Reshaping a minibinder for a helical surface of 18990_t:CDS:1

The binder covers a helical face of the protein 18990_t:CDS:1, where leucines, isoleucines and an aromatic ring lie among charged and polar side chains.

Target sequence: MKSKNRENYVILQEKLRELEEKLFNTKEKLKMYGYKDSSENGDLTALNEKAKIYQFQINLLKTKMERVNQEDDKTITYKILATGEKKTVQLTNGETDPDQGKISRTSPVGMALDKKKNGEVVEVKISQKRYQIQIIDIKEV

Starting binder, 64 residues: QEEEEELEEELEKFDGGEYAKIVKEEYEKENPENYDRREFLKFMILALKHWREMPEEEQAIFIF

Structure prediction before any mutation:
Amino acid sequence: MKSKNRENYVILQEKLRELEEKLFNTKEKLKMYGYKDSSENGDLTALNEKAKIYQFQINLLKTKMERVNQEDDKTITYKILATGEKKTVQLTNGETDPDQGKISRTSPVGMALDKKKNGEVVEVKISQKRYQIQIIDIKEV
Amino acid sequence: QEEEEELEEELEKFDGGEYAKIVKEEYEKENPENYDRREFLKFMILALKHWREMPEEEQAIFIF
């Protein structure tokens, strides 16, 4: 299920890039017509309709990607072995908000926590000190 | 009134299935208050016509 969601996200990203290119090309073609109204009326109408559809599909894919991205988020509870202190963070795909406990998978701490299992002990660097932490629980958001 | 009924009849001729539902949800999200029913129906017909002309593998991307 998790790897399937990542595969779907990549597929959506590739289609989104394709649609953005199609929309750009369509808008460039529309600039070539300017204010012409004569023998090119049918072509102008078709281009405008394509632009509307491409933009709408782009918006639709962005909405789907937001849902898939949220399903990838995880809540990790870990224990700092030196102190016994437990902390809970939300591991995200880029969003960082320390006040809400959100840590990006691409940050040094996030990379240390990502793809670990319950009970696994990992080393992380916090405030220039290295700590051993043990993963207690992993929940999907 | 009569135009909306004709558009609704034309829209029913498309077997859009899940895509039609997805397009409607996204349209309502982008137009959260009052939107023109006639313009909505015209767009649905345009969107379904465009989708039906897409290769099956591209259609699947929007449905999963």

Structures and outcomes here are all computed, so every binding effect is a prediction. Each design mutates the baseline, the best binder so far. Mutated positions are the binder's, and the residues they contact are the target's.

Design 1 combines F43H, F62I and I63G. F43 rests against the target's I53 and F56, F62 against K15, Q57 and L61, and I63 grazes K64. The mutations make predicted binding much weaker, and no reliable complex emerges. Changing both phenylalanines may remove too much nonpolar contact, while glycine may loosen the fourth helix.

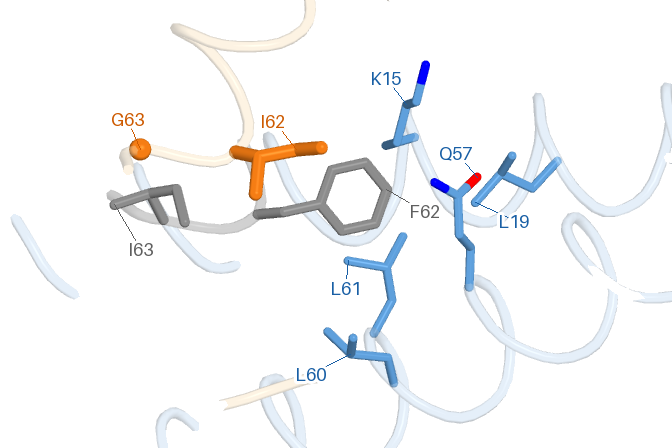
F62I and I63G overlaid on the earlier pose near target K15, Q57 and L61, with old side chains gray, new ones orange and target residues blue. The close-ups each come from a single predicted structure, whose polar contacts are dashed; the text counts only contacts that most of the models share.

Design 2 introduces E26Q, K29R and I63L. E26 contacts the target's F56, N59 and L60, both E26 and K29 hydrogen-bond to T63, and I63 grazes K64. The takeaway is that predicted binding improves. Q26 keeps F56, L60 and the T63 bond, while R29 and L63 make only glancing contact. A neutral amide may suit this partly nonpolar spot, though no mutation is tested alone. This becomes the baseline.

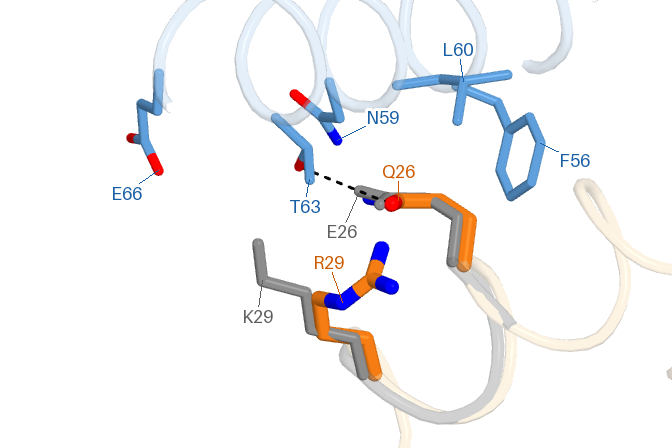
E26Q and K29R beside target F56, N59, L60 and T63.

Design 3 carries V23A, A47V and F64L. V23 touches the target's F56, A47 just reaches I53, and F64 covers N8, I11 and L12, with a backbone hydrogen bond to K64. With these changes, recognition should continue essentially unaltered. A23 and V47 both meet F56, and L64 covers the same patch without that bond. Gains and losses may cancel, and the baseline stands.

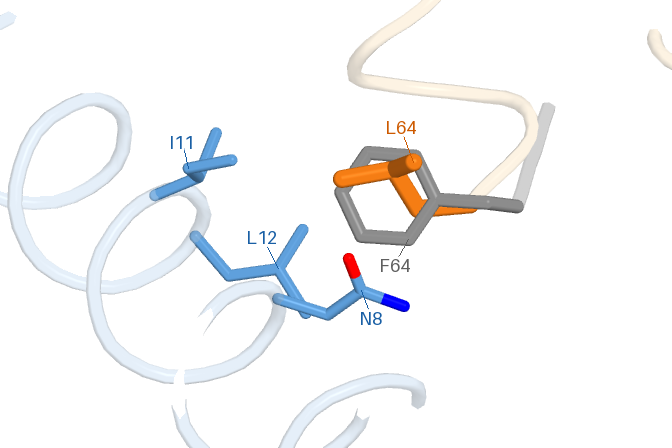
F64L beside target N8, I11 and L12.

Design 4 joins V23A, R38M and F43M. V23 and F43 share the target's F56, F43 also meets I53, and R38 has no lasting contact. The set makes modelled binding far weaker, leaving no trustworthy pose. Altering two neighbors of F56 together may leave its ring poorly supported.

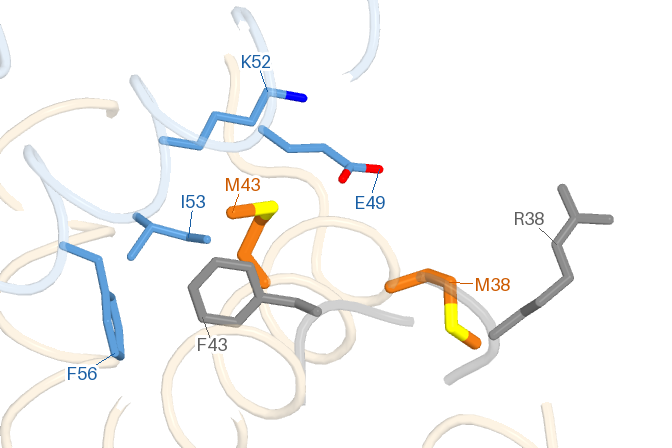
F43M and R38M, shown with target E49, K52, I53 and F56.

Design 5 tests L46A, E58S and F62D. L46 lies against the target's E49 and I53, and E58 forms a salt bridge with K15. F62 now spans K15, Q57, L60 and L61, its backbone bonding to K64. The upshot is a steep predicted decline, with no dependable placement. Aspartate would bring a charge among leucines, a likely cost, while serine cannot keep the salt bridge.

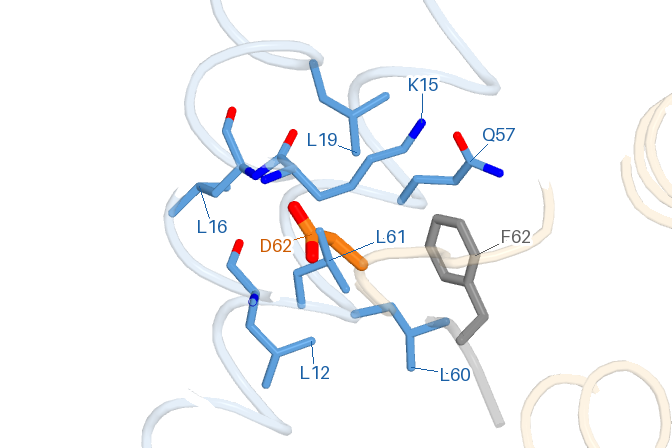
F62D overlaid on the earlier pose near target K15, Q57, L60 and L61.

Design 6 makes E30K, L63M and F64K. E30 touches the target's F56 and hydrogen-bonds to N59, L63 skims K64, and F64 covers N8, I11 and L12. Should these be made, recognition is expected to deteriorate. K30 touches N59 without bonding, and the binder's new terminal lysine keeps only its backbone bond. Hydrogen bonds from binder Q26 and F62 also disappear. Uncovering the nonpolar I11 and L12 plausibly contributes.

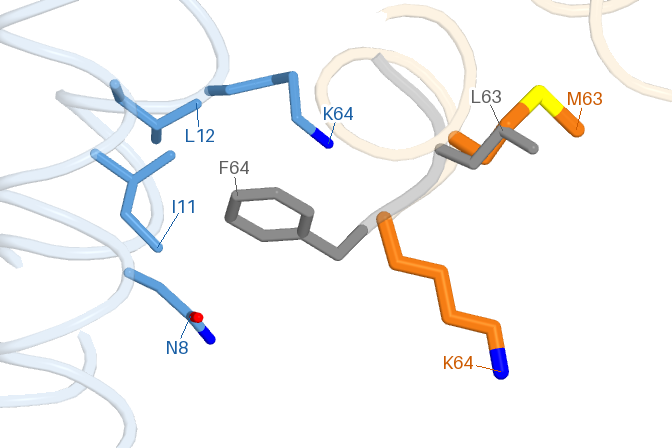
F64K and L63M near target N8, I11, L12 and K64.

Design 7 brings L46Y, M54F and I61T. L46 contacts the target's E49 and I53, M54 brushes Q57, and I61 sits against I11 and K15. They make computed binding much weaker, and the binder cannot be placed reliably. Two new rings may crowd the interface, and threonine offers less nonpolar surface, but the causes cannot be separated.

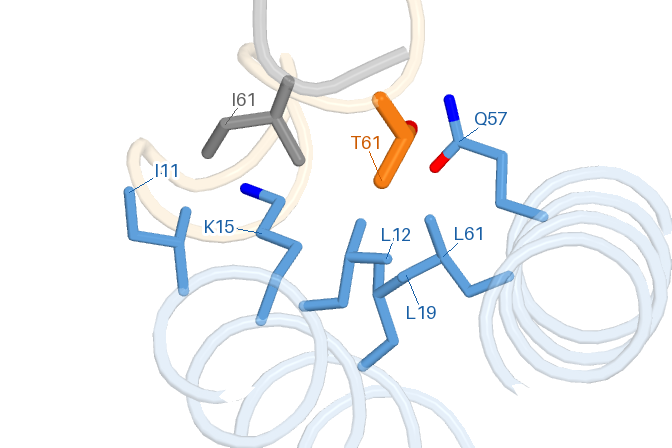
I61T overlaid on the earlier pose near target I11 and K15.

Design 8 combines L46S, F62I and L63A. L46 meets the target's E49 and I53, F62 spans K15, Q57, L60 and L61, and L63 skims K64. The predicted result is a large loss of binding. S46 hardly reaches its partners, A63 stays marginal, and I62 loses both leucines and the backbone bond to K64. Binder F64 also leaves N8 and L12. Isoleucine, branched near the backbone, may lack the reach needed at 62.

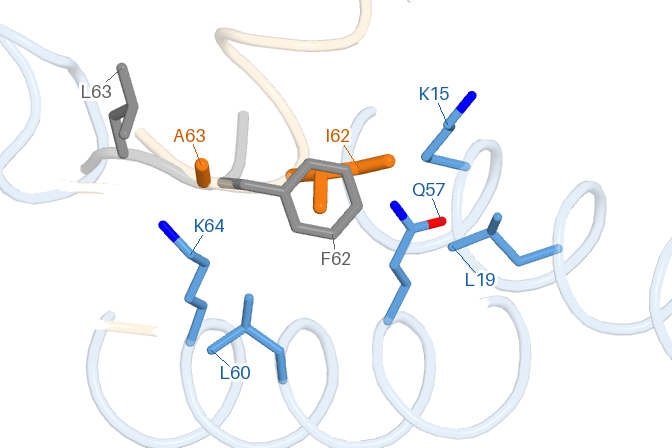
F62I and L63A near target K15, Q57, L60 and K64, with the old binder overlaid on the new pose.

Design 9 introduces V23W, E30L and F43L. All three original residues touch the target's F56, while E30 also bonds to N59 and F43 meets I53. With these in place, recognition should deteriorate sharply. W23 and L43 still reach F56, but L43 trades I53 for K52, L30 loses the hydrogen bond, and binder Q26 leaves F56. Bulky tryptophan may disturb the fit around that ring.

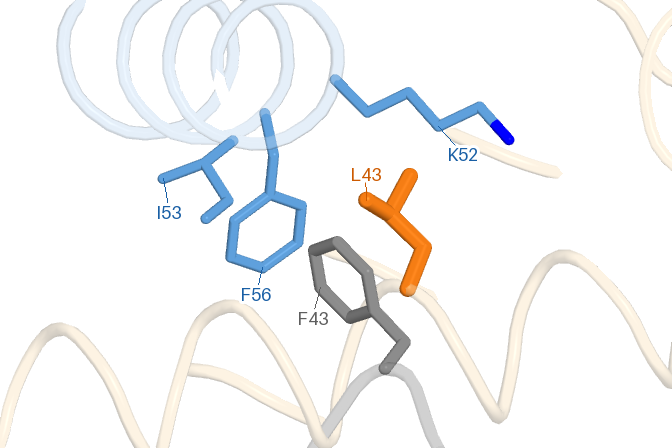
F43L beside target K52, I53 and F56.

Design 10 carries F43V, F62M and F64L. The phenylalanines cover, respectively, the target's I53 and F56, the patch around Q57 and L61, and N8, I11 and L12. The mutations make no appreciable difference to predicted binding. V43 retains F56, M62 retains Q57, L61 and the backbone bond to K64, and L64 covers its patch. Binder H50 gains a hydrogen bond to Q57. Rings appear dispensable here if suitable nonpolar side chains replace them. The baseline is unchanged.

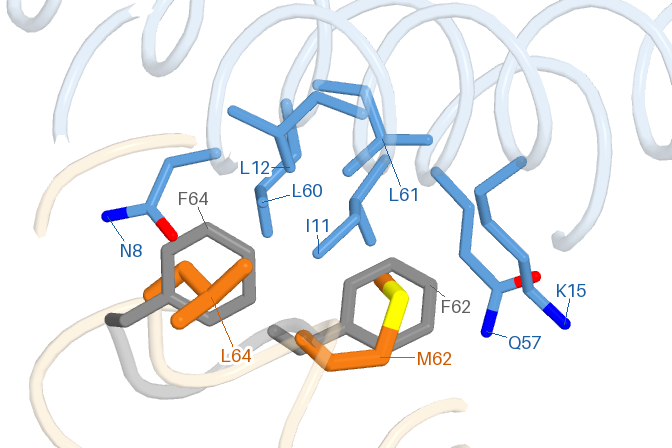
F62M and F64L near target I11, L12, Q57 and L61.

Design 11 joins F43M, A47V and F64L. F43 contacts the target's I53 and F56, A47 grazes I53, and F64 covers N8, I11 and L12. The takeaway is better predicted binding. M43 and V47 both meet F56, and L64 keeps its patch and backbone bond. Binder H50 bonds to Q57, and F62 reaches L19. Design 3 differs only in having A23 and F43, so the advantage lies with V23, M43 or both, perhaps through a snugger fit around F56. This becomes the baseline.

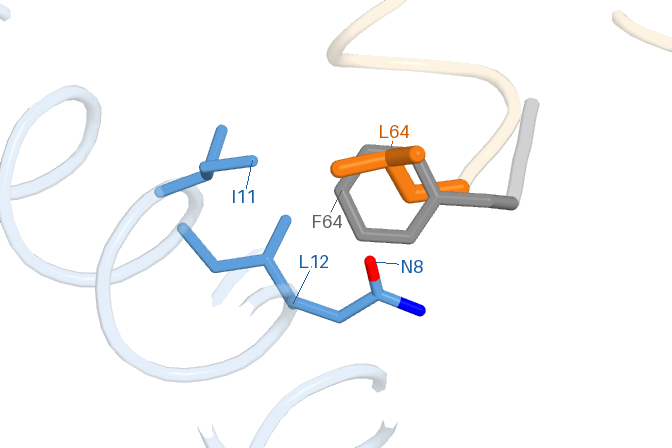
F64L against target N8, I11 and L12.

Design 12 tests L11Y, G17I and R38M, at positions with no persistent target contact. Should these be made, recognition is expected to improve. The new residues also stay clear of the target, so contacts do not explain the gain, though an effect on the binder's own fold is possible. All three mutations enter the baseline.

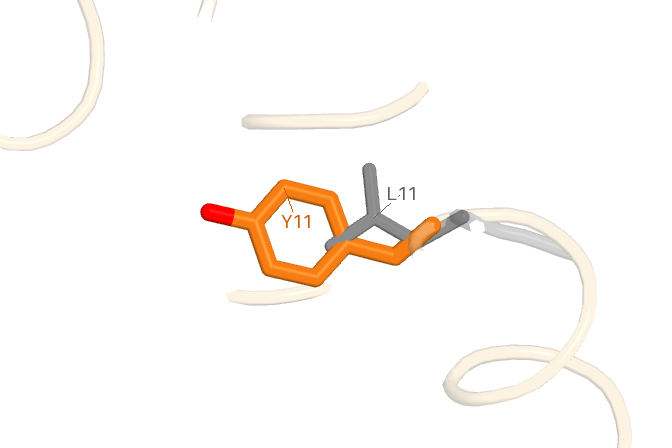
L11Y, with no target residue near enough to draw.

Design 13 makes V23I, Q26L and L46K. V23 touches the target's F56, Q26 touches F56 and L60 and bonds to T63, and L46 meets E49 and I53. The set makes predicted binding far weaker. I23 keeps F56, but L26 contacts only N59 and L60, and K46 gives up I53 while forming a salt bridge with E49. The new charge pair apparently cannot repay the lost hydrogen bond and nonpolar contacts.

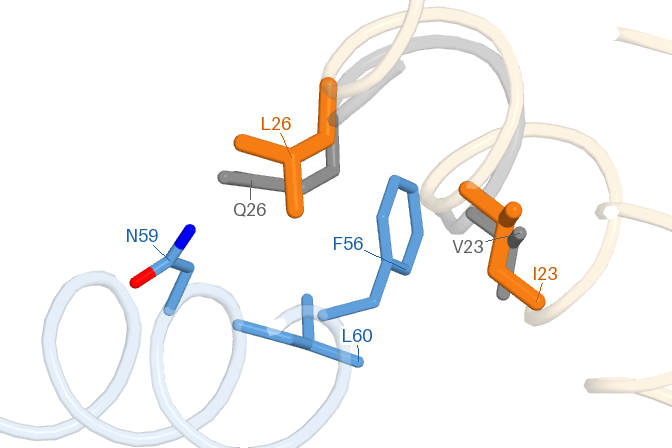
Q26L and V23I near target F56, N59 and L60, with the old binder overlaid on the new pose.

Design 14 brings L46A, H50N and L63I. L46 meets the target's E49 and I53, H50 touches I53 and bonds to Q57, and L63 skims K64. In the prediction, binding holds steady. Each replacement preserves those contacts, with asparagine supplying the hydrogen bond. Since alanine serves at 46 here, design 5 more likely suffered from its other mutations. The baseline stays.

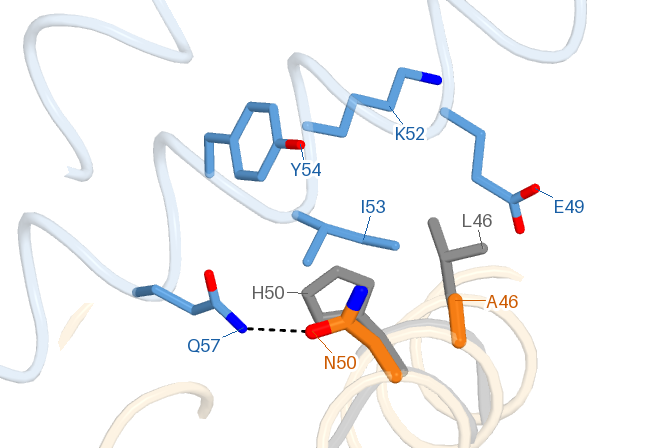
H50N and L46A near target E49, I53 and Q57.

Design 15 combines R29E, E30D and V47H. R29 touches the target's T63 near the like-charged R67, E30 bonds to N59, and V47 meets F56. With these changes, recognition should deteriorate. E29 forms a salt bridge with R67 and H47 contacts I53 and F56, but D30 loses N59, and binder H50 loses its bond to Q57. Aspartate may be too short, and histidine may disturb its neighbor.

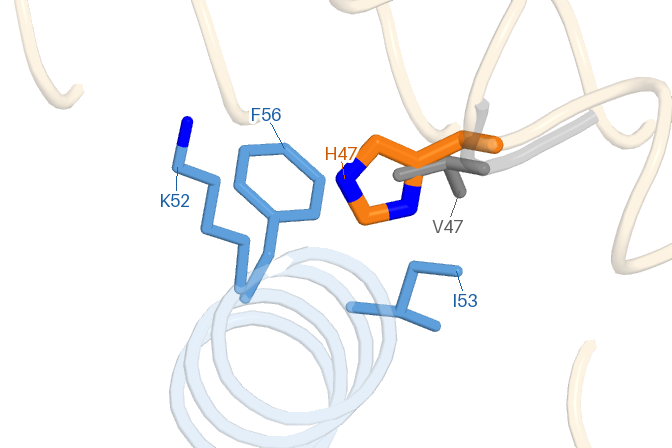
V47H beside target K52, I53 and F56.

Design 16 introduces I22Y, V23E and E30F. I22 rests on the target's L60, V23 on F56, and E30 bonds to N59. They make modelled binding much weaker. The binder shifts, with Y22 reaching M111, E23 lying against F56 and F30 finding no steady partner. A bulky ring at 22 and a charge beside F56 may together displace the second helix.

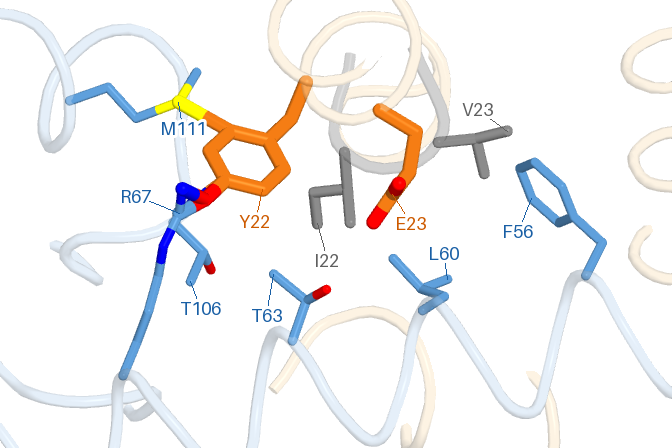
I22Y and V23E near target F56, L60 and M111, with the old binder overlaid on the new pose.

Design 17 carries Q26L, R29E and F62D. Q26 bonds to the target's T63 beside F56 and L60, R29 touches T63, and F62 spans K15, L19, Q57 and L61. The upshot is a large predicted loss, without a credible complex. Leucine cannot form the side-chain hydrogen bond, and aspartate probably suits the leucine patch poorly, as in design 5.

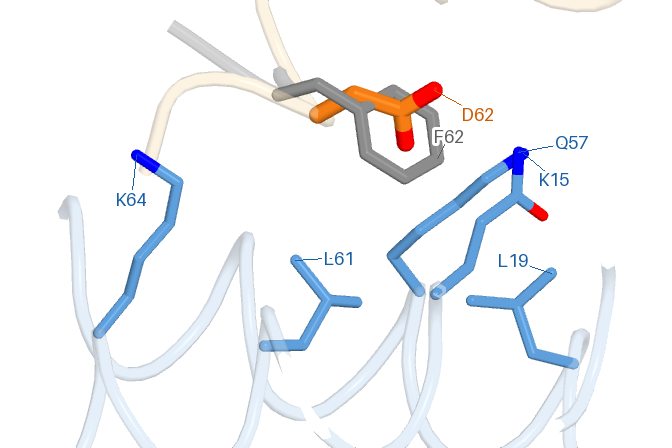
F62D overlaid on the earlier pose near target K15, L19, Q57 and L61.

Design 18 tests V23A, R29K and E30Q. V23 touches the target's F56, R29 touches T63 near R67, and E30 bonds to N59. Should these be made, recognition is predicted to remain about the same. Each replacement keeps its main partner, although Q30 lacks the hydrogen bond, so reaching N59 may matter more than bonding to it. The baseline is retained.

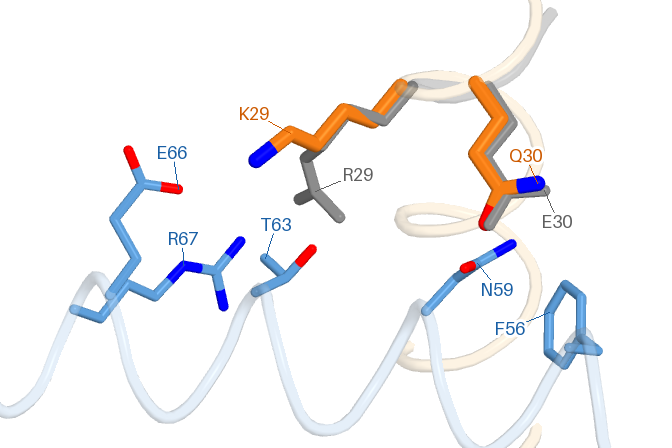
R29K and E30Q near target N59, T63 and R67.

The best binder overall is design 12, which carries L11Y, G17I, E26Q, K29R, R38M, F43M, A47V, I63L and F64L. Its interface is modelled with confidence, and its predicted binding is far better than the starting binder's.

Final sequence: QEEEEELEEEYEKFDGIEYAKIVKEQYERENPENYDRMEFLKMMILVLKHWREMPEEEQAIFLL

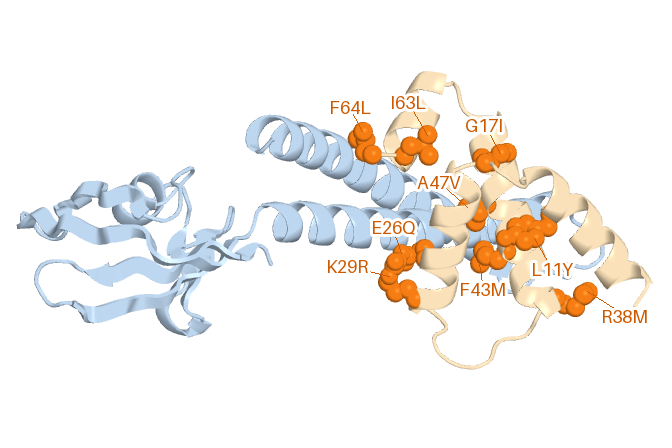
The final complex, with the target pale blue, the binder pale orange and side chains changed from the start as orange spheres.

The predictions favor nonpolar cover over two regions of the target. Around its F56, I53 and L60, that means isoleucine at binder position 22, modest side chains at 23, 43 and 47, and leucine or alanine at 46. Combinations matter, since F43M appears in both a large predicted loss and a gain. Across the target's I11, L12, L19 and L61, the models favor isoleucine at 61, phenylalanine or methionine at 62, and leucine or phenylalanine at 64.

The favored polar partners are glutamine at binder position 26 for the target's T63, glutamate or glutamine at 30 for N59, histidine or asparagine at 50 for Q57, and glutamate at 58 for K15. Although every mutation is tested in company, the predictions argue against charges at 23, 46, 62 and 64, isoleucine at 62, leucine at 26, and large rings at 22, 23, 30 and 46. They also discourage gaining a salt bridge at the expense of existing contacts.